User: One tyrosine stands out on this target, the DUF6129 domain-containing protein from Gammaproteobacteria. It sits in a strand between a valine and a glutamine, and a nanobody has been modelled against that stretch. Here are both sequences.
Target sequence: MIAQEELEQVASHVTTHGLSEQVITELKSKFPGKHFTWCMEDDIHTGKPVYQAEAFSIYVVNSKEHCSVLTNDLDSASGYVLAETVVD
Starting nanobody: QVQLVESGGGLVQAGGSLRLSCAASGRTSSLYVMGWFRQAPGKEREFVAAILWGTGTTYYADSVKGRFTISRDNAKNTVYLQMNSLKPEDTAVYYCAATEILTDTYTVENFDYWGQGTQVTVSS

The predicted pose of the binder on its target:
């Protein structure tokens, strides 16, 4: 379960600090019950983000049955995918 | 599936105040952002203010900062726009808007649901 307040805090943190291994480590420390994955946007072929910005998007996943499946339902979500956008 | 109904518009003298309300109904649990846009005669619809439903964080267009305040009542699924120190250039139809995706870009294209608008007229 992801609260809307938590999603907003994650989005704000990444907006302020950017994406990097250090930021992923900080997010894992701040939200220890959640999984965080960092990837490029073009690695995601299906699904709709829950947060969209110019530099990155956020998707959420449900990992209930040992499978991570993209969802838009925050109540069933257990982790984040932080997808970096490539801009020329 | 989400309906937005504005109220509270009217005629007010310059320097006066007005409070707009926007009630959301239907499947409101999917909304992340609610806000206000306005459209003056002959102009494009422009962003005024937004509030994030989770943290209550607020954002304002530069033209209204310090004069307008957006707020919410979570129990009623309602947002308010308190407009103080009104100027004739604030005259517009004010639209309530909401979106099902969290965004930091408050453009017309990023909002999924719209009210029918309420007229605000500020006389000099």
């Amino acid at each position: 379960m992801i609260a809307q307040e938590e999603l907003e805090q994650v989005a704000s943190h990444v907006t302020t600090h950017g994406l990097s291994e250090q930021v992923i480590t900080e997010l894992k420390s701040k939200f220890p019950g959640k999984h965080f994955t960092w990837c490029m946007e073009d690695d995601i072929h299906t699904g709709k983000p829950v947060y969209q910005a110019e530099a990155f998007s956020i998707y959420v996943v449900n990992s209930k049955e040992h499978c991570s499946v993209l969802t838009n339902d925050l109540d069933s979500a257990s982790g984040y995918v932080l997808a970096e956008t490539v801009v020329d | 599936q989400v309906q937005l109904v504005e109220s509270g518009g009217g005629l007010v003298q310059a320097g006066g105040s007005l409070r707009l309300s926007c009630a959301a109904s239907g499947r409101t649990s999917s909304l992340y952002v609610m806000g206000w846009f306005r459209q003056a005669p002959g102009k494009e619809r422009e962003f005024v203010a937004a509030i994030l439903w989770g943290t209550g964080t607020t954002y304002y267009a530069d033209s209204v900062k310090g004069r307008f305040t957006i707020s919410r009542d979570n129990a009623k699924n309602t947002v308010y726009l308190q407009m103080n120190s009104l100027k004739p250039e604030d005259t517009a139809v004010y639209y309530c808007a909401a979106t099902e995706i969290l965004t930091d870009t408050y453009t017309v294209e990023n909002f999924d649901y719209w009210g029918q608008g309420t007229q605000v007229t500020v006389s000099s």
How does the nanobody meet that tyrosine, and what stands behind the answer?

Model: The tyrosine is the target's Tyr51, counting straight along each chain. Two residues of the binder's CDR3, Ile101 and Leu102, rest against it. Leu102 also pairs backbone to backbone with the target's Val50 and Gln52, and the side chain of Thr103 hydrogen-bonds to the backbone of Gln52. In CDR1, Tyr32 covers the target's Gln4, Leu7, Val50 and Leu74. CDR2 works on a target helix, where Leu52, Gly54 and Thr55 gather around Glu8. Structures and verdicts alike are computed: they reflect how good an interface is predicted to be, and no experiment supports them.

User: Start with a triple mutant: Leu31 to His in CDR1, Thr55 to Arg in CDR2 and Thr103 to Val in CDR3. How does it compare with the parent sequence?

Model: It is predicted to weaken binding, so the parent sequence stays. There, Leu31 gives a backbone hydrogen bond to the target's Gln4, Thr55 holds Glu8 through both backbone and side chain while touching Glu5, and Thr103 bonds to the backbone of Gln52. The model finds no reliable placement for the mutant, so its new contacts are unknown. Val has no hydroxyl to replace Thr103's bond, which may contribute, but the three swaps can't be separated.

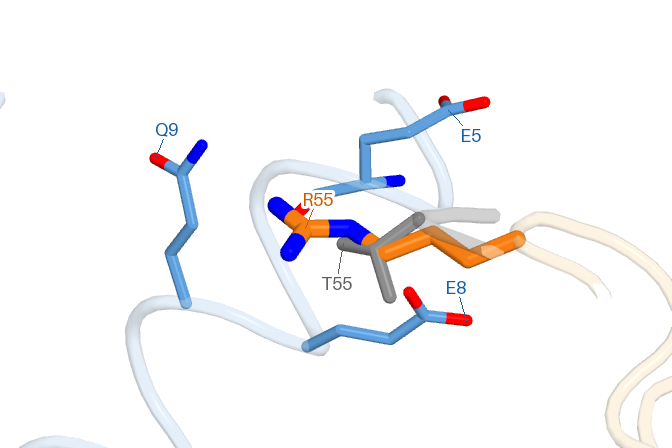
Thr55 to Arg near the target's Glu5, Glu8 and Gln9, with the old side chain in gray, the new one in orange and the target's residues in blue. Throughout, dashed lines are the polar contacts of just the one model drawn; the text counts only contacts that most of the models share.

User: Now Gly56 to His in CDR2 together with Ile101 to Glu in CDR3.

Model: The modelled interface deteriorates, and the parent sequence is kept. Gly56 only grazes the target's Glu8, whereas Ile101 lies against Pro49, Tyr51 and Gln52. Glu puts a charge where a greasy side chain was resting, a plausible cost. The mutant's pose is too uncertain to show what either new residue does, and the pair was only tested together.

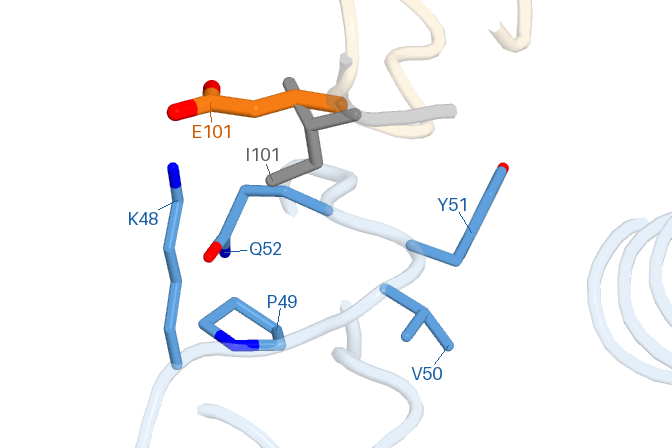
Ile101 to Glu, laid onto the earlier design's pose, beside the target's Lys48, Pro49, Val50, Tyr51 and Gln52.

User: What about a single swap in CDR3, Asp104 to Glu? The charge is the same and the side chain is longer.

Model: This mutant is predicted to weaken binding; the parent sequence carries on. Asp104 has only a light touch on the target's Tyr51, Gln52 and Ala53. With no dependable pose for Glu104, the contacts don't explain the drop.

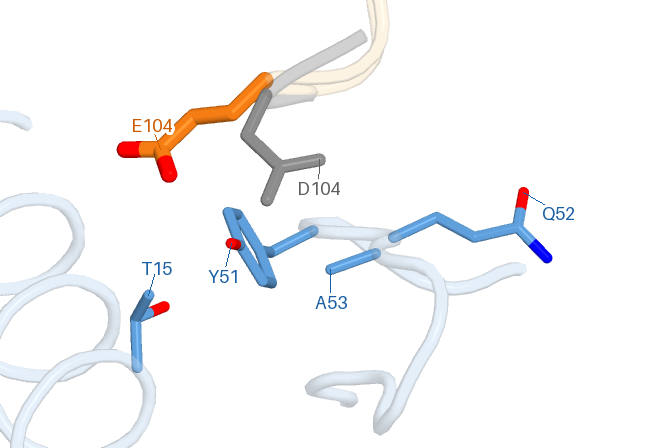
Asp104 to Glu near the target's Thr15, Tyr51, Gln52 and Ala53.

User: And Tyr32 to Lys in CDR1, on its own?

Model: Binding is predicted to weaken, and the parent sequence remains in place. Tyr32 spreads over the target's Gln4, Leu7, Val50 and Leu74, three of them hydrophobic. Lys probably suits that patch poorly because its charge prefers water. The model doesn't settle on where Lys32 would sit.

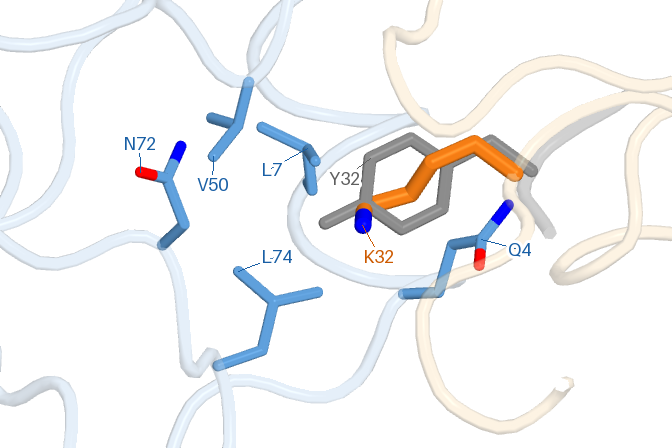
Tyr32 to Lys against the target's Gln4, Leu7, Val50, Asn72 and Leu74.

User: Leu102, in the middle of CDR3, could become Asn, a polar side chain of similar size.

Model: The modelled interface deteriorates with that swap, so it isn't carried forward. Leu102 rests on the target's Leu7, Glu8 and Tyr51 while its backbone pairs with Val50 and Gln52. Asn could in principle keep the backbone pairing, but its polar side chain is likely a worse match for Leu7 and Tyr51. Its actual contacts can't be read with confidence.

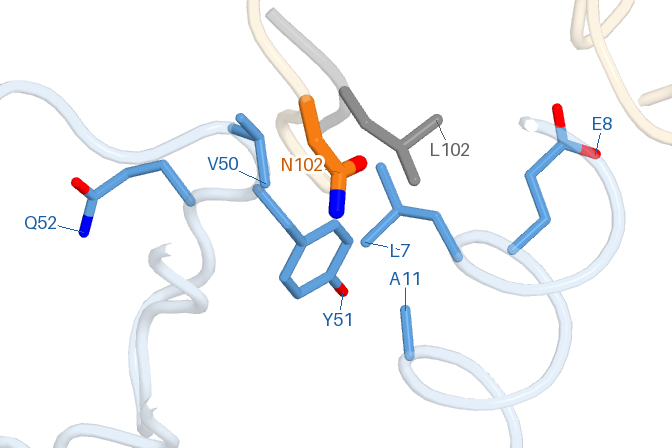
Leu102 to Asn, laid onto the earlier design's pose, by the target's Leu7, Glu8, Ala11, Val50, Tyr51 and Gln52.

User: Consider three swaps at once: Leu52 to Ile in CDR2, plus Leu102 to Tyr and Asp104 to Ile in CDR3.

Model: This mutant, too, is predicted to weaken binding, and the parent sequence is unchanged. Leu52 sits against the target's Glu8, Leu102 is the residue paired with the strand, and Asp104 lightly meets Tyr51, Gln52 and Ala53. Tyr is much bulkier than Leu and may not fit the space at 102. That is only one candidate among three swaps, and the pose is unresolved.

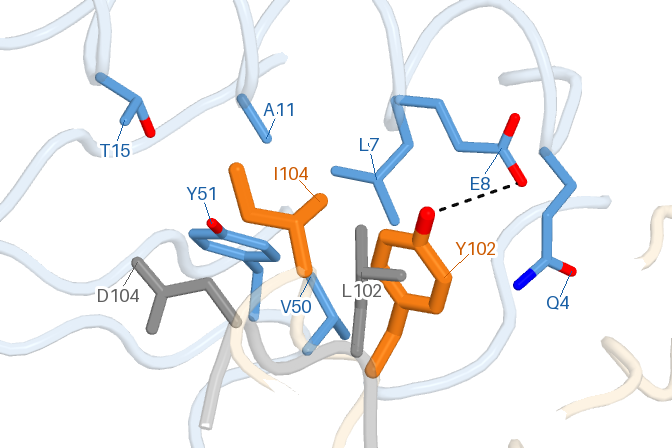
Leu102 to Tyr and Asp104 to Ile around the target's Gln4, Leu7, Glu8, Ala11, Thr15, Val50 and Tyr51.

User: CDR2 faces two acids on the target, Glu5 and Glu8. What do Gly54 to Arg and Thr55 to Asn do together?

Model: The modelled interface deteriorates, despite the opposite charge that Arg brings; the parent sequence stands. Gly54 gives a backbone hydrogen bond to Glu8, and Thr55 bonds to the same residue through backbone and side chain. A large side chain in place of Gly's single hydrogen may disturb that close approach. No trustworthy pose shows whether the bonds survive, and the two swaps aren't separated.

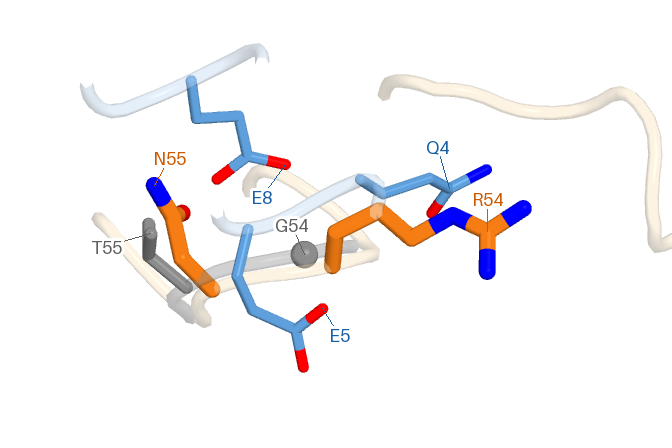
Gly54 to Arg and Thr55 to Asn, laid onto the earlier design's pose, near the target's Gln4, Glu5 and Glu8.

User: Back to CDR3, with Asp104 to Ser alone.

Model: It is predicted to weaken binding, leaving the parent sequence as it was. Ser is smaller and uncharged, but Asp104 has only slight contact with the target's Tyr51, Gln52 and Ala53 to begin with. Those contacts don't account for the result, and the position of Ser104 is unclear.

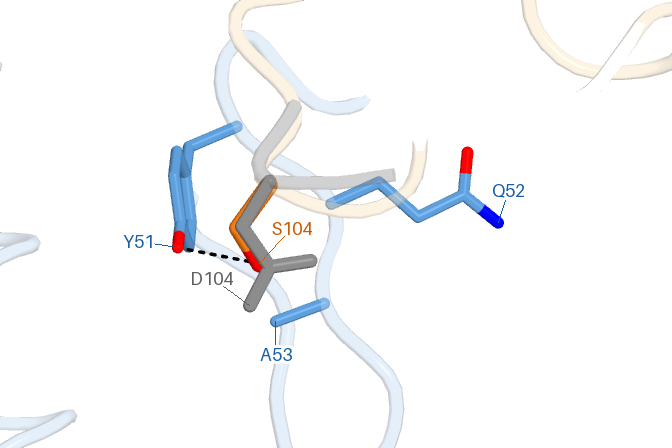
Asp104 to Ser beside the target's Tyr51, Gln52 and Ala53.

User: One residue earlier, Thr103 to Ser keeps the hydroxyl and drops a methyl group. What is the outcome?

Model: The modelled interface deteriorates, and Thr103 stays in the parent sequence. Its side chain hydrogen-bonds to the backbone of the target's Gln52, a bond Ser could make in principle. Whether it does is unknown without a firm pose, so the contacts leave this result unexplained.

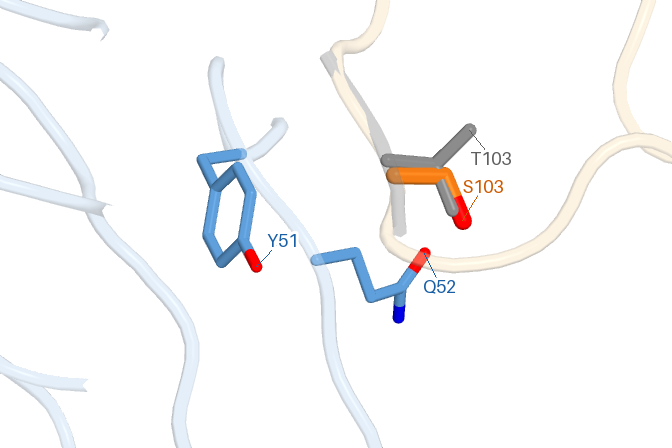
Thr103 to Ser next to the target's Tyr51 and Gln52.

User: Does a hydrophobic residue at 104 behave differently? Take Asp104 to Leu by itself.

Model: Binding is predicted to weaken here as well, so the swap is dropped. Leu trades a charge for a greasy side chain beside the target's Tyr51, Gln52 and Ala53. It has no polar group to offer Gln52, which might matter, though Asp104 itself makes only faint contact and Leu104 can't be placed reliably.

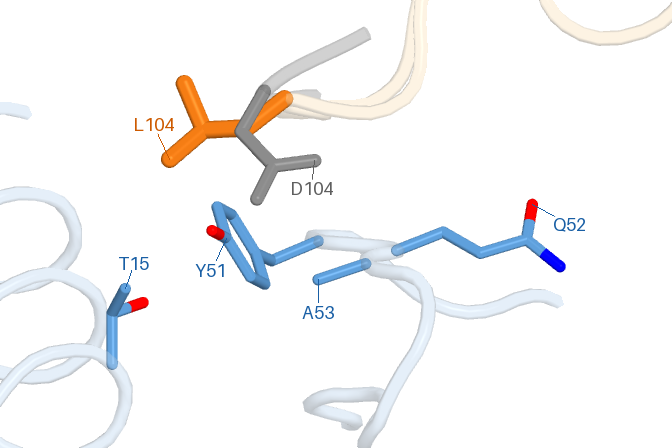
Asp104 to Leu near the target's Thr15, Tyr51, Gln52 and Ala53.

User: Next, Tyr32 to His in CDR1 with Thr55 to Glu in CDR2.

Model: The pair is predicted to weaken binding, and the parent sequence holds. Tyr32 covers Gln4, Leu7, Val50 and Leu74 on the target, while Thr55 meets Glu5 and Glu8. Placing Glu near those two acids invites repulsion, a reasonable suspect. His32 may contribute too; the mutant has no clear pose, and nothing here separates the swaps.

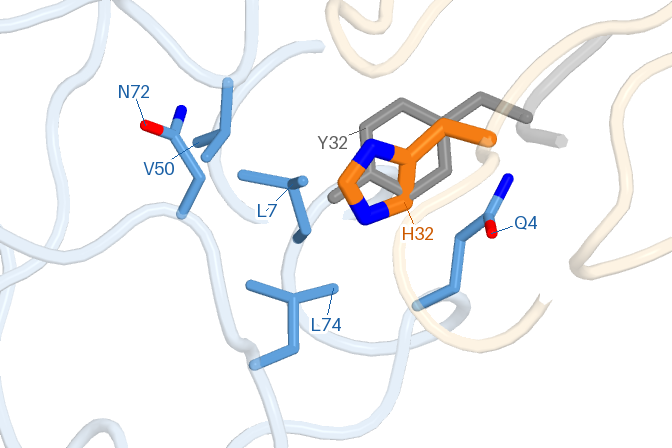
Tyr32 to His by the target's Gln4, Leu7, Val50, Asn72 and Leu74.

User: Gly54 to Asp is a smaller change than Arg at that position. How does it fare as a single swap?

Model: The modelled interface deteriorates, and Gly54 is retained. In the parent sequence its backbone hydrogen-bonds to the target's Glu8. Asp adds bulk and a negative charge close to that acid, so repulsion is a likely part of the cost. The model can't say with confidence whether the backbone bond remains.

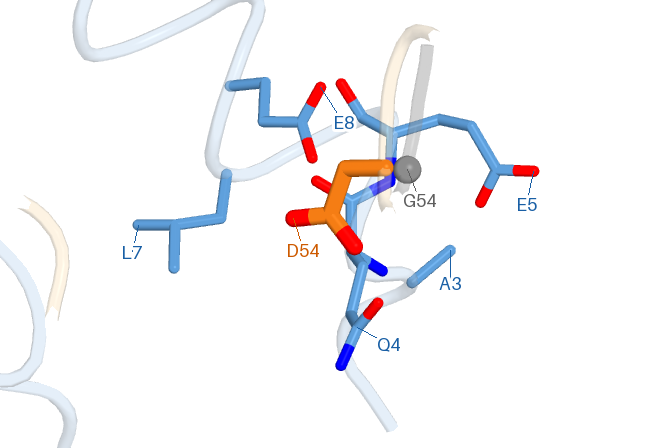
Gly54 to Asp, laid onto the earlier design's pose, around the target's Ala3, Gln4, Glu5, Leu7 and Glu8.

User: Its neighbor in CDR2 is Trp53. What about Trp53 to Phe, one aromatic for another?

Model: This mutant is predicted to strengthen binding, and it becomes the new parent sequence. The local contacts hardly move: Phe53, like Trp53, just brushes the target's Gln4 and Glu8. Elsewhere, Ile101 no longer rests on Gln52. Neither observation explains the gain, though the swap was made alone, so the improvement does belong to it.

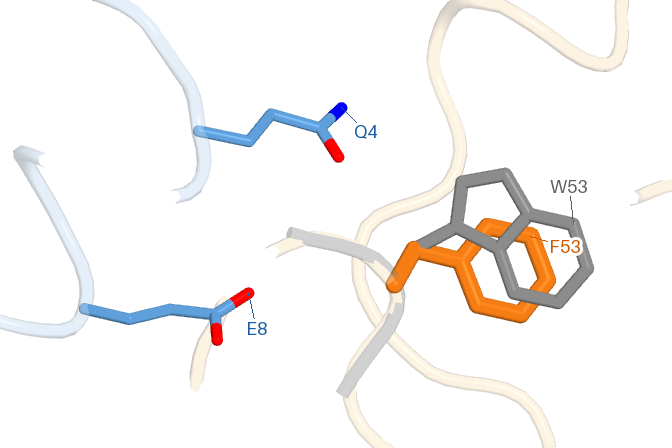
Trp53 to Phe near the target's Gln4 and Glu8.

User: From that parent sequence, change two neighbors in CDR3: Glu100 to Asp and Ile101 to Tyr.

Model: The modelled interface improves, and both swaps are carried forward. Position 100 has no steady contact with the target before or after. At 101, Ile lay against the target's Tyr51, while Tyr lies against Val50 and Gln52. The larger aromatic side chain may simply offer more surface to the strand, but the two swaps came together and neither can claim the gain.

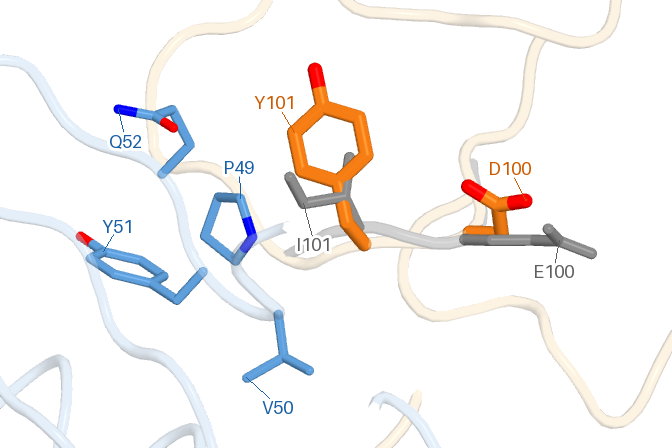
Ile101 to Tyr and Glu100 to Asp beside the target's Pro49, Val50, Tyr51 and Gln52.

User: Now three CDR3 swaps on the updated parent sequence: Leu102 to Val, Asp104 to Pro and Glu109 to Ser.

Model: The modelled interface deteriorates by a wide margin, so none of them is kept. Leu102 still touches the target's Leu7, Glu8 and Tyr51 and pairs with the strand. Asp104 now hydrogen-bonds to Tyr51, while Glu109 has no steady contact. Pro's side chain has no polar group to replace Asp104's bond, which may be part of the loss. The pose is unreliable and the shares are unknown.

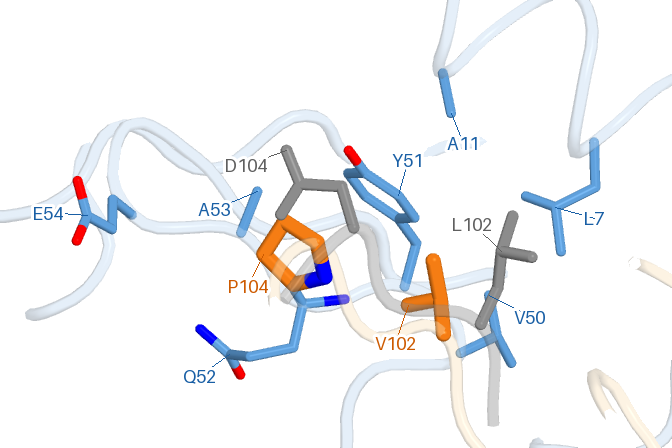
Leu102 to Val and Asp104 to Pro, laid onto the earlier design's pose, near the target's Leu7, Ala11, Val50, Tyr51, Gln52, Ala53 and Glu54.

User: Another triple: Tyr32 to Leu in CDR1, Thr103 to Tyr and Asp104 to Glu in CDR3.

Model: It is predicted to strengthen binding by a large margin, and it becomes the parent sequence. Leu32 keeps its hold on the target's Gln4 and adds a backbone hydrogen bond there, but gives up Leu7 and Leu74. Tyr103 exchanges Thr's hydrogen bond for contact with Gln52. Glu104 gives up the bond to Tyr51, pairs backbone to backbone with Gln52, rests on Ala53 and reaches the backbone of Glu54 with its side chain.

There are costs: Leu31 loses its backbone bond to Gln4, Leu102 leaves Glu8, and Tyr101 moves from Gln52 to Lys48. Glu's extra length may help it reach Glu54. Yet the same swap alone in the starting sequence was predicted to weaken binding, so its value seems to depend on its surroundings.

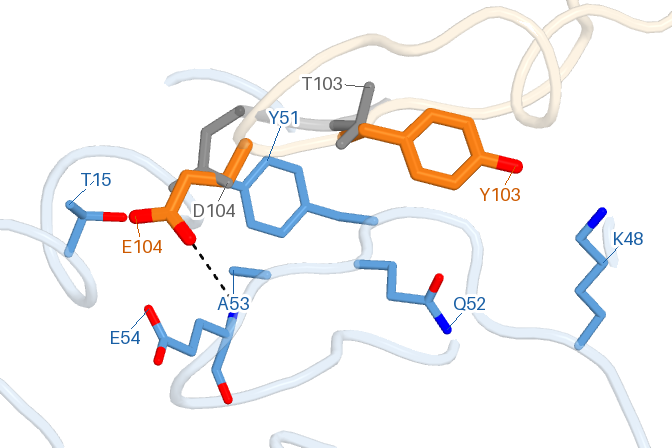
Asp104 to Glu and Thr103 to Tyr along the target's Thr15, Lys48, Tyr51, Gln52, Ala53 and Glu54.

User: On this parent sequence, combine Leu32 to Thr in CDR1, Gly56 to Lys in CDR2 and Tyr101 to Gln in CDR3.

Model: Binding is predicted to weaken greatly, and the parent sequence stays. Thr32 keeps both the backbone bond to the target's Gln4 and the contact with it. Lys56 loses even Gly's faint touch on Glu8. The clearest change is at 101, where Tyr rested on Lys48 and hydrogen-bonded to Asn72; Gln instead bonds to the backbone of Pro49. Losing the aromatic ring there may hurt, but the grouping prevents a firm assignment.

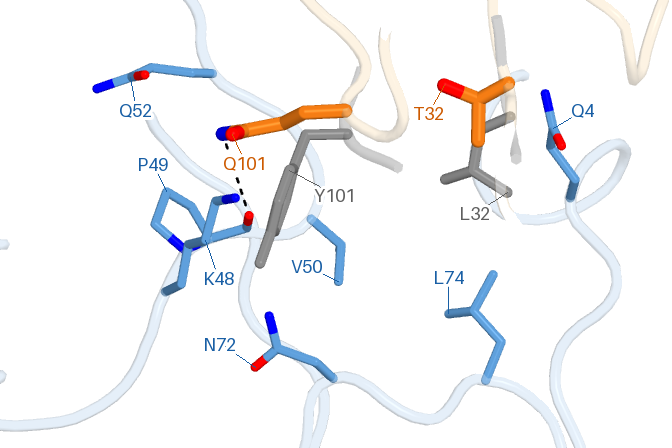
Tyr101 to Gln and Leu32 to Thr around the target's Gln4, Lys48, Pro49, Val50, Gln52, Asn72 and Leu74.

User: And Leu52 to Met in CDR2 with Tyr101 to Arg and Tyr103 to Phe in CDR3?

Model: The modelled interface deteriorates, and the parent sequence is kept. Met52 still sits against the target's Glu8, and Phe103 still covers Gln52. Arg101, however, loses Tyr's contacts with Lys48 and Asn72 and places a positive charge close to that lysine. Repulsion is the likeliest reason the contacts offer, though all three swaps were made together.

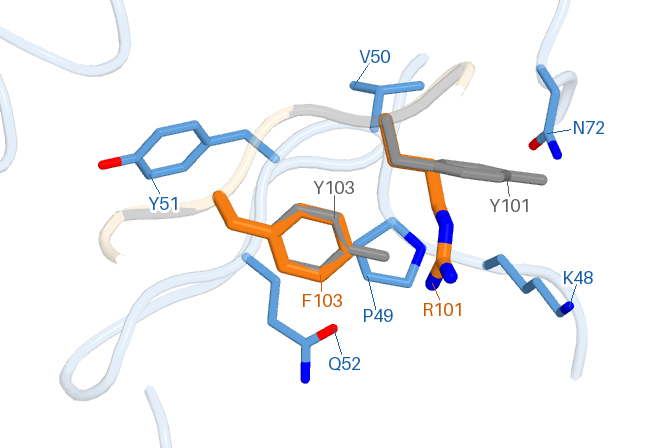
Tyr101 to Arg and Tyr103 to Phe near the target's Lys48, Pro49, Val50, Tyr51, Gln52 and Asn72.

User: Return to CDR2 with Phe53 to Gly and Gly54 to Ser.

Model: This mutant is predicted to bind far more weakly, so the parent sequence is unchanged. Phe53 only skims the target's Gln4 and Glu8, while Gly54 supplies a backbone hydrogen bond to Glu8. Gly at 53 removes the whole aromatic side chain, a possible source of trouble, but no secure pose is available and either swap could matter.

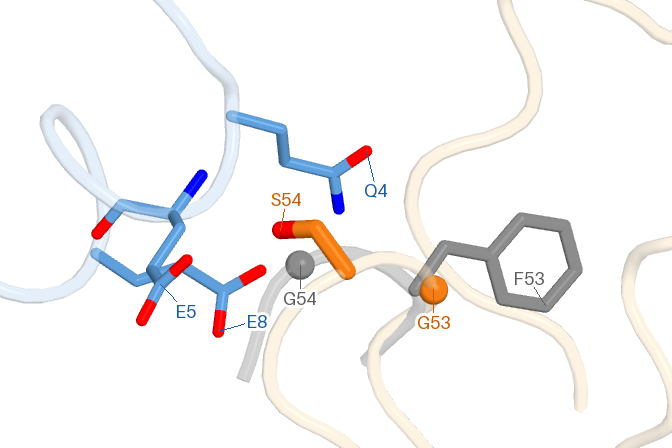
Gly54 to Ser and Phe53 to Gly, laid onto the earlier design's pose, by the target's Gln4, Glu5 and Glu8.

User: Which sequence stands at the end, and how does it differ from the start?

Model: The overall best is the mutant that brought in Leu32, Tyr103 and Glu104, on top of the earlier Phe53, Asp100 and Tyr101. It is predicted to bind far better than the starting nanobody, with moderate confidence in its modelled interface.
Final nanobody: QVQLVESGGGLVQAGGSLRLSCAASGRTSSLLVMGWFRQAPGKEREFVAAILFGTGTTYYADSVKGRFTISRDNAKNTVYLQMNSLKPEDTAVYYCAATDYLYETYTVENFDYWGQGTQVTVSS

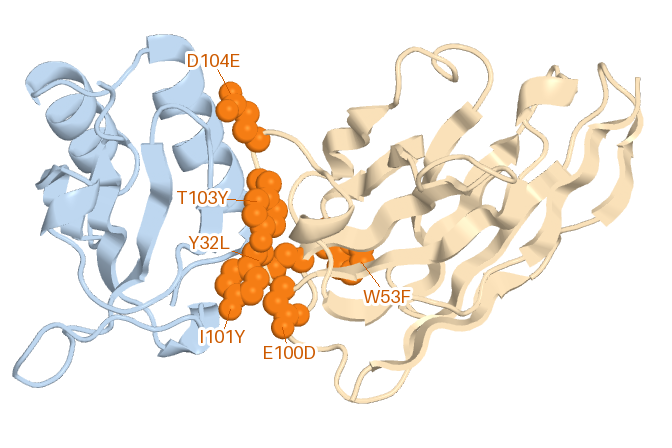
The whole final complex, with the target in pale blue, the binder in pale orange and the side chains that differ from the start as orange spheres.

User: What does this target want from a binder?

Model: The predictions favor a CDR3 that runs along the target's strand, with CDR2 settled on the helix around Glu8. At 102 they favor Leu: Asn alone weakens the predicted interface, and Tyr and Val appear only in weaker groups. Tyr suits 101, beside Lys48 and Asn72, and 103, against Gln52, although neither was isolated. At 101, avoid Arg near Lys48, and treat Glu and Gln with caution. Glu at 104 looks useful only in company with the later changes.

In CDR1, position 32 seems to want a hydrophobic side chain; Leu is in the best design, and Lys alone is unfavorable. In CDR2, Phe is preferred to Trp at 53, and Gly at 54, where Asp alone does harm and Arg and Ser fall in weaker groups. Keep Leu52 and Thr55 by default, since their replacements were tested only in groups. Extra negative charge facing Glu5 and Glu8 looks risky, but Arg at 54 or 55 brought no predicted gain either.